Student: How does a small protein grip a surface crowded with arginines and lysines, with a few aromatic rings and some exposed backbone between them? The target is a cyanobacterial ribonuclease P protein component, and the design is a 66-residue helical minibinder.

Target: MGLPSRHRLKKRSDFQTVYQQGIRRYSRHLIIKALPMVSDPLVDPASTKLGVSISRKVSKKAVVRNRIKRQIKSAFRSLLPDISPNWLIVIIVKSDAGECNYEHFLRELKELLIKTEIIYGN

Starting binder: DIKEALRFIRDAVAEVEGASGDDKIEAAYTYYFEFEHLMFETGDKELRKIYKKGRNLLDAIIKALQ

Predicted structure:
Amino acid sequence: MGLPSRHRLKKRSDFQTVYQQGIRRYSRHLIIKALPMVSDPLVDPASTKLGVSISRKVSKKAVVRNRIKRQIKSAFRSLLPDISPNWLIVIIVKSDAGECNYEHFLRELKELLIKTEIIYGN
Amino acid sequence: DIKEALRFIRDAVAEVEGASGDDKIEAAYTYYFEFEHLMFETGDKELRKIYKKGRNLLDAIIKALQ
């Protein structure tokens, strides 16, 4: 069960701008790069979009990399009710994340989303 | 070393080429920026040339997808 298509980074320009210009914040095992989209408050907001960056340096085993990607996307999906619209997001997985489980990724993803003000913590 | 760098690039390209749809674009950008980082981080000019070629190969793949 993956992210709905409207929440996935797809466009070349979106990938390039978020990687090059995104606000960078760190957690123990993840890095976020996030860039607000230009929006008109009189127009319906755009769905926030996510990409996940995971290198073979995290694990040479595709099953492991795919599990981590799935866990991060599932964690993001669980947080969607709290996530502000109009953001481009890339989550970069650090090389020592191979032993993390879903709860690690959920906690760290929420931390990063709060740090970038994509989720307001009250 | 040079052999390890060439193997890493080969395996990364194979991963990208074997992926489909949004996963392919996502993987291609993962390695594009990783090779760019490694290219600028290394002090070895042969490794720099190798990572630059890897980055350029990923750039060509990205352009072909869009």

Tutor: It has to balance charge pairing, hydrogen bonding and packing. All structures and outcomes here are computed, not measured.

Student: The first step is E15->W/Q66->E. Binder E15 pairs with target R65, while Q66 grazes target R12. Is the change favourable?

Tutor: No, it is predicted to be very unfavourable, with no reliable docking. Tryptophan adds bulk and cannot keep the salt bridge, which may be the cause, though neither swap is isolated.

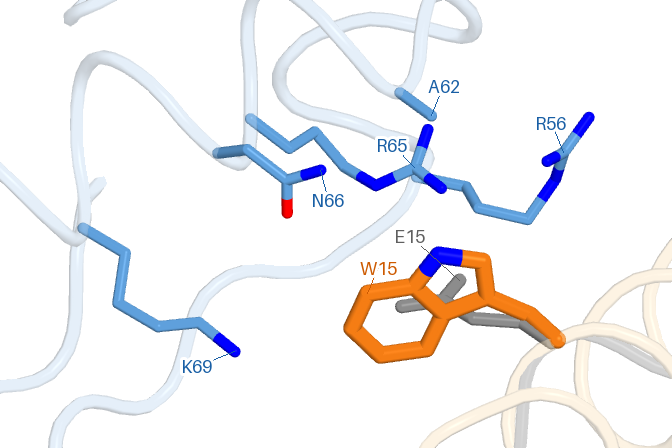
E15->W overlaid near target R56, R65 and K69, with the old side chain gray, the new one orange and target residues blue. Each close-up shows one of several predicted models, with close polar atoms joined by dashes; the text goes by what most predictions agree on, which may be fewer bonds.

Student: Binder D22 pairs with target R8, and T30 hydrogen-bonds to target S53. Does D22->E/T30->S improve complementarity?

Tutor: No, predicted binding is about unchanged, so the start remains the running best. The longer E22 also pairs with target K10, and S30 keeps the hydrogen bond, but binder E26 loses its bridge to target K69. Gains and losses may cancel.

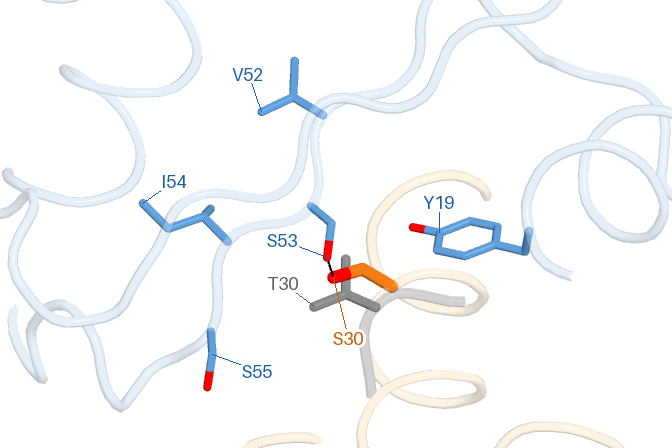
T30->S beside target S53, I54 and S55.

Student: Binder E26 bonds to the target's V52 backbone, K69 and K73, and E34 to its S55 and K57. Does E26->D/E34->Y bind less well than the running best?

Tutor: Yes, far less well in the model, which finds no convincing placement. Shortening one acid and removing another probably undoes two anchors on the binder's second helix.

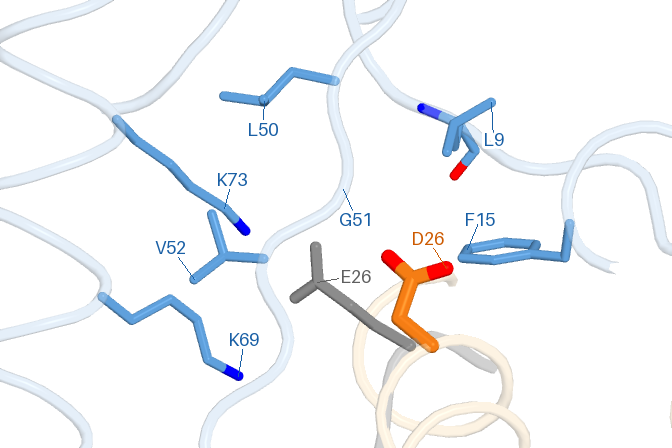
E26->D overlaid near target V52, K69 and K73.

Student: Binder D11 pairs with target R56, and F33 rests on target Y19. In which direction does D11->H/F33->L push binding?

Tutor: Sharply downward, by prediction. The binder shifts, with H11 against target K57 and L33 against target K33 and I92. Losing both a charge pair and a ring contact plausibly lets it slide.

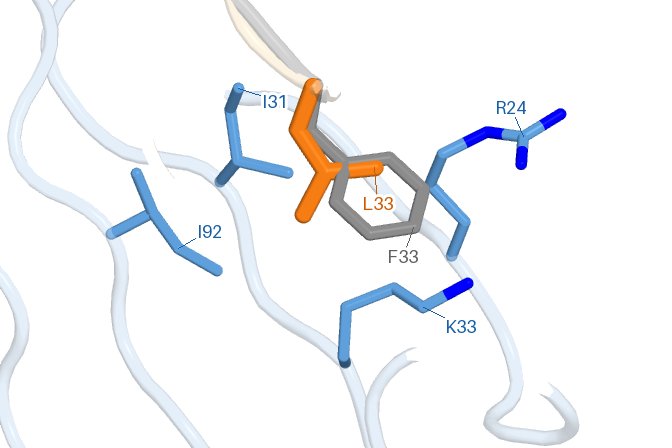
F33->L overlaid near target K33 and I92.

Student: What would you expect from E26->D/Q66->F? These are the binder's acid at target V52, K69 and K73, and its last residue, near target R12.

Tutor: Expect much weaker binding. The binder docks differently, with D26 meeting target R12, Y19 and S53, and F66 meeting target Q16. Both aspartate variants fare badly, suggesting that glutamate's reach matters, although each carries another swap.

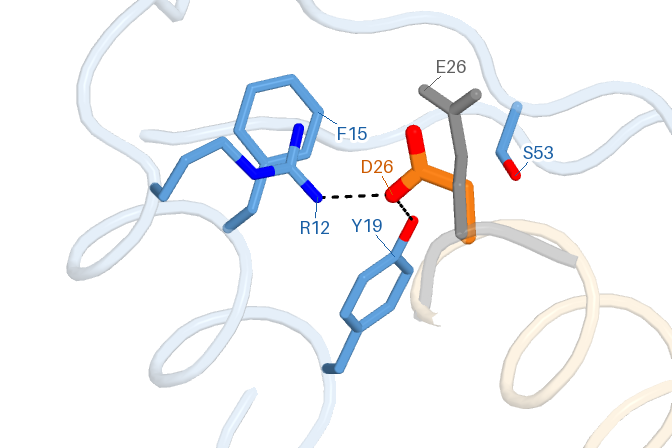
E26->D overlaid near target R12, Y19 and S53.

Student: Binder Y29 lies against target R12 and F15, and F33 against target Y19. Is Y29->L/F33->L favourable?

Tutor: No, the prediction is strongly unfavourable and gives no dependable arrangement. Two short, branched leucines may fail to cover the surface that the rings span.

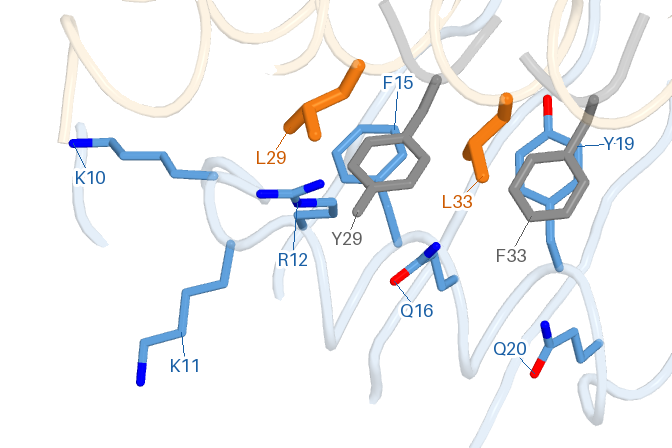
Y29->L/F33->L with target R12, F15 and Y19.

Student: Does Y29->M/F33->Y, replacing those same rings, improve complementarity?

Tutor: Yes, predicted binding improves, and this becomes the running best. M29 touches target F15, while Y33 stays on target Y19 and hydrogen-bonds to target Q20. Flexible methionine may fit where leucine cannot, or the hydroxyl may help; the credit cannot be divided.

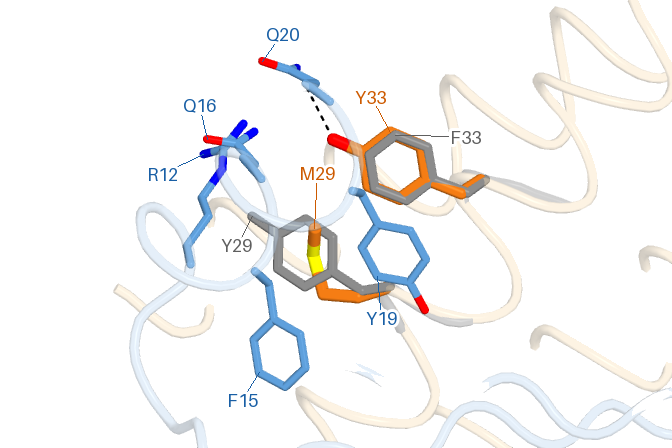
Y29->M/F33->Y with target F15, Y19 and Q20.

Student: Binder T30 now contacts target S53 and I54, and Y33 target Y19 and Q20. Does T30->S/Y33->F bind less well?

Tutor: Yes, less well as modelled. S30 bonds to target S53 and the I54 backbone, but F33 cannot bond to target Q20, and binder D23 and E26 lose their bridges to target K69. Serine seems tolerated in the earlier pairing, so tyrosine's missing hydroxyl is a tentative suspect.

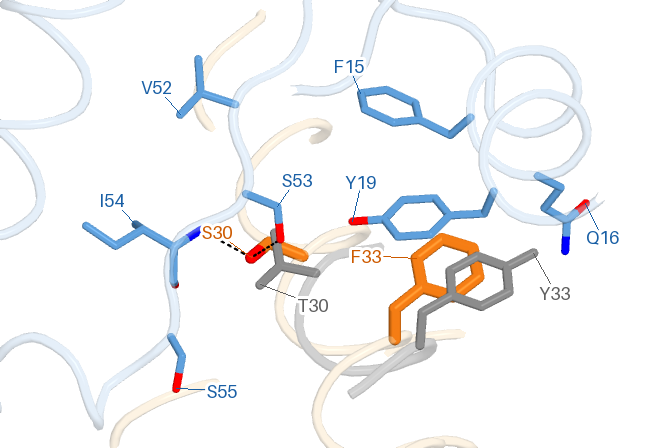
T30->S/Y33->F with target Q16, Y19, S53 and I54.

Student: Which way does Y33->D/Q66->Y push binding? It replaces the binder's ring on target Y19 and its glutamine near target R12.

Tutor: Steeply downward, the model says. The binder moves, D33 pairs with target K33, and Y66 meets target R12 and Q16, while bridges to target R56 and R65 break. Even on this basic surface, an acid seems a poor substitute for that ring.

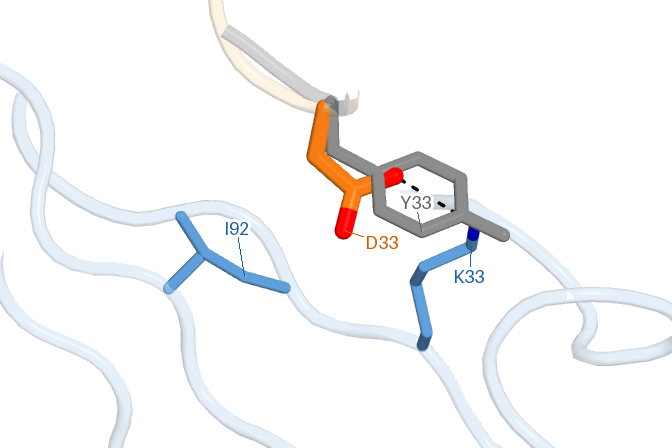
Y33->D overlaid near target K33 and I92.

Student: Binder D11 and D22 pair with target R56 and R8, respectively. What would you expect from D11->E/D22->R?

Tutor: Expect far weaker binding, with no trustworthy docking. Arginine would bring positive charge beside target R8 and K10, so repulsion is a likelier cause than the longer acid at binder position 11.

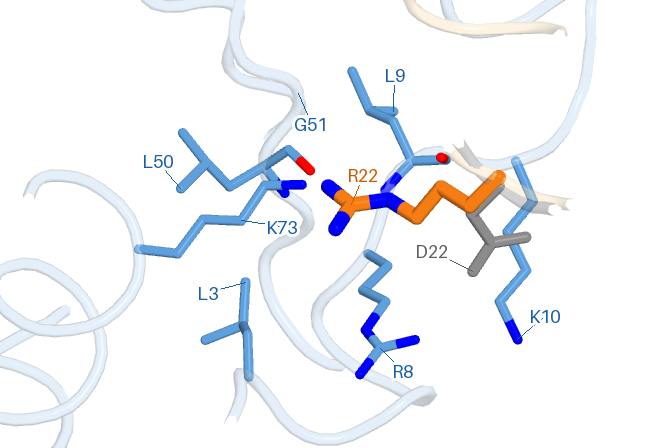
D22->R overlaid near target R8, K10 and K73.

Student: Binder E34 bonds to target S55 and K57, and I62, on the third helix, leans on target R12. Is E34->L/I62->V favourable?

Tutor: No, it is computed to be very unfavourable, and the placement is uncertain. Leucine can make neither of glutamate's polar links. Together with the earlier tyrosine variant, this suggests that the acid matters.

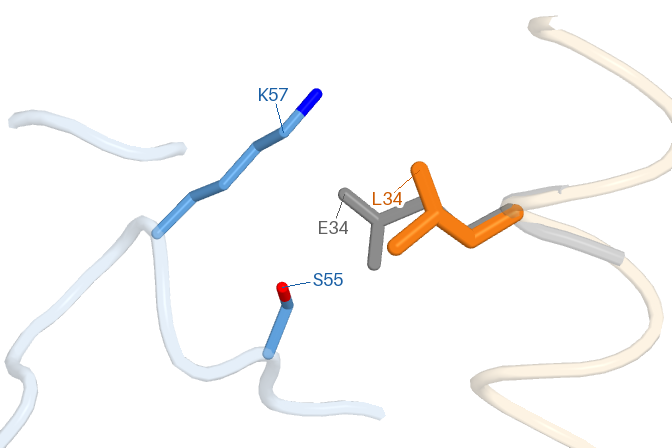
E34->L overlaid near target S55 and K57.

Student: Binder A12 only brushes target R56, and I62 still touches target R12. Does A12->P/I62->Q improve the fit?

Tutor: No, predicted binding worsens, even though P12 meets target R56 and Q62 hydrogen-bonds to target R12. Proline may distort the first helix, where binder F8 loses contact with target K57.

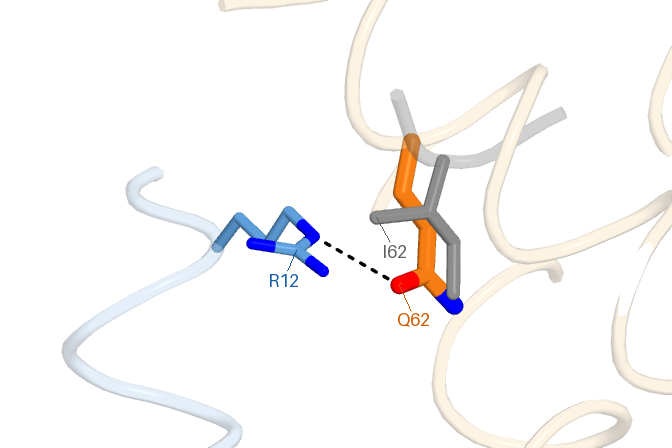
I62->Q beside target R12.

Student: Does T30->L/Y33->H bind less well? The binder's old residues contact target S53 and I54, and target Y19 and Q20, respectively.

Tutor: Yes, far less well by prediction. L30 presses against target Y19, V52 and S53, and H33 against target Q16 and Y19, but both hydrogen bonds disappear. The spot beside the target's strand probably suits a small polar side chain.

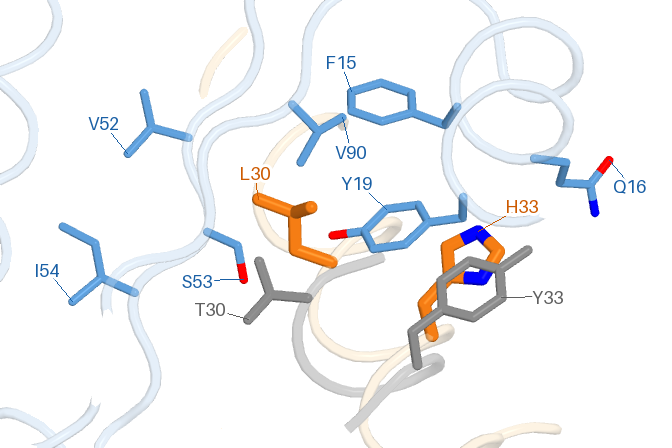
T30->L/Y33->H with target Q16, Y19, V52 and S53.

Student: Binder I25 sits on target F15, and I62 on target R12. In which direction does I25->Y/I62->Y push binding?

Tutor: Far downward in the model. Y25 leaves target F15 for K10, while Y62 reaches target F15 and bonds to the backbone of target K10 and R12. These contacts do not explain so large a drop, though two neighbouring rings might crowd each other.

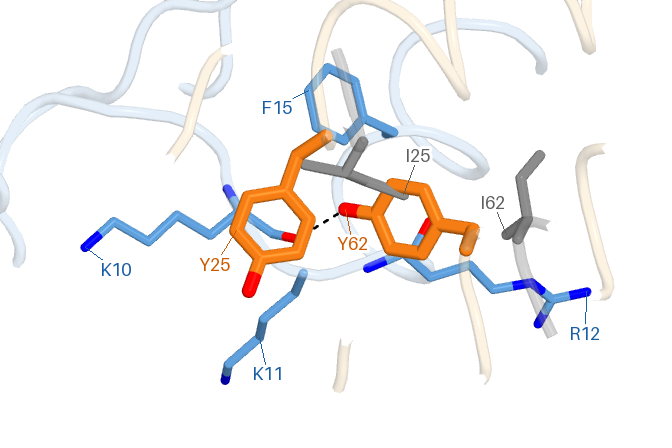
I25->Y/I62->Y with target K10, K11, R12 and F15.

Student: And what would you expect from I25->L/I62->L, at those same contacts?

Tutor: Expect stronger binding; this becomes the running best. L25 spreads across target K10, K11, R12 and F15, L62 stays on target R12, and binder D22 gains a bridge to target K10. Leucine's branching may better fit the aliphatic stems of those basic residues. Binder Y33 loses its bond to target Q20, so that bond appears dispensable.

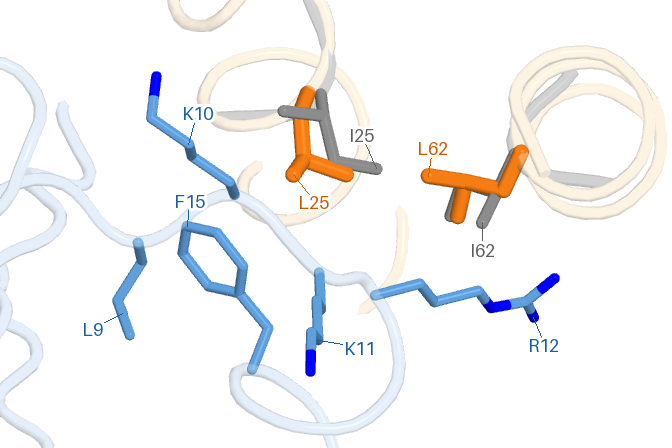
I25->L/I62->L with target K10, K11, R12 and F15.

Student: Binder A12 skims target R56, while Y31 lies along target S55 and R56 and bonds to the latter's backbone. Is A12->T/Y31->F favourable?

Tutor: No, it is predicted to be unfavourable. Both new residues touch target R56, but phenylalanine lacks the hydroxyl for the backbone bond. That loss may be responsible, though threonine is also a poorer helix former than alanine.

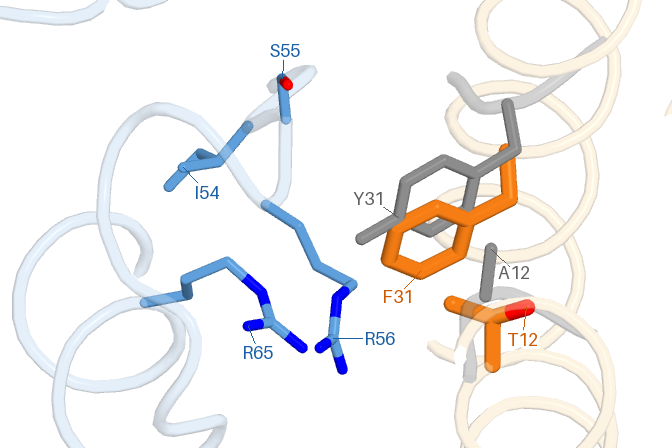
A12->T/Y31->F with target S55, R56 and R65.

Student: Which design comes out best overall?

Tutor: The one carrying I25->L/Y29->M/F33->Y/I62->L. It is predicted to bind better than the start, with a confidently modelled interface.

Final binder: DIKEALRFIRDAVAEVEGASGDDKLEAAMTYYYEFEHLMFETGDKELRKIYKKGRNLLDAILKALQ

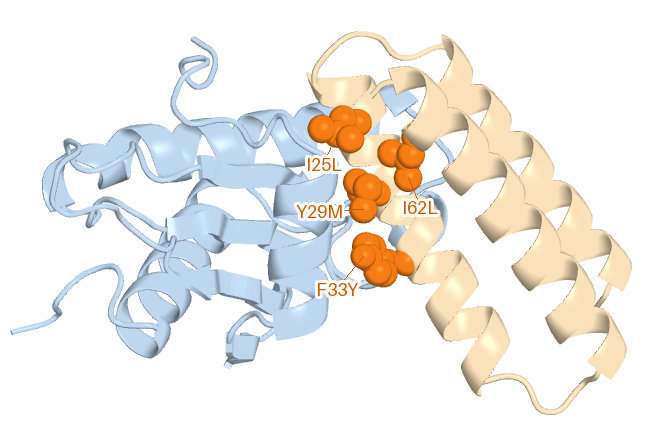
The whole final complex, with the target pale blue, the binder pale orange and side chains that differ from the start as orange spheres.

Student: So what does this target want from a binder?

Tutor: The predictions favour acids placed to meet its positive charges. On the binder's second helix, D22 pairs with target R8 and K10, D23 and E26 with target K69 and K73, and E34 with target K57. From the other helices, binder D11, E15 and D59 meet target R56, R65 and R12, respectively.

Among those charges, they favour aliphatic binder residues L25, M29 and L62 around target R12 and F15, and binder Y33 on target Y19. They also favour a small hydroxyl-bearing residue at binder position 30 for target S53, and binder Y31 for the target's R56 backbone.

Because the swaps come in pairs, individual rules remain inferences. Still, the predictions argue against shortening the binder's E26, removing or reversing its paired acids, putting proline in its first helix, placing leucine at 30 or a nonaromatic residue at 33, and installing rings at both 25 and 62.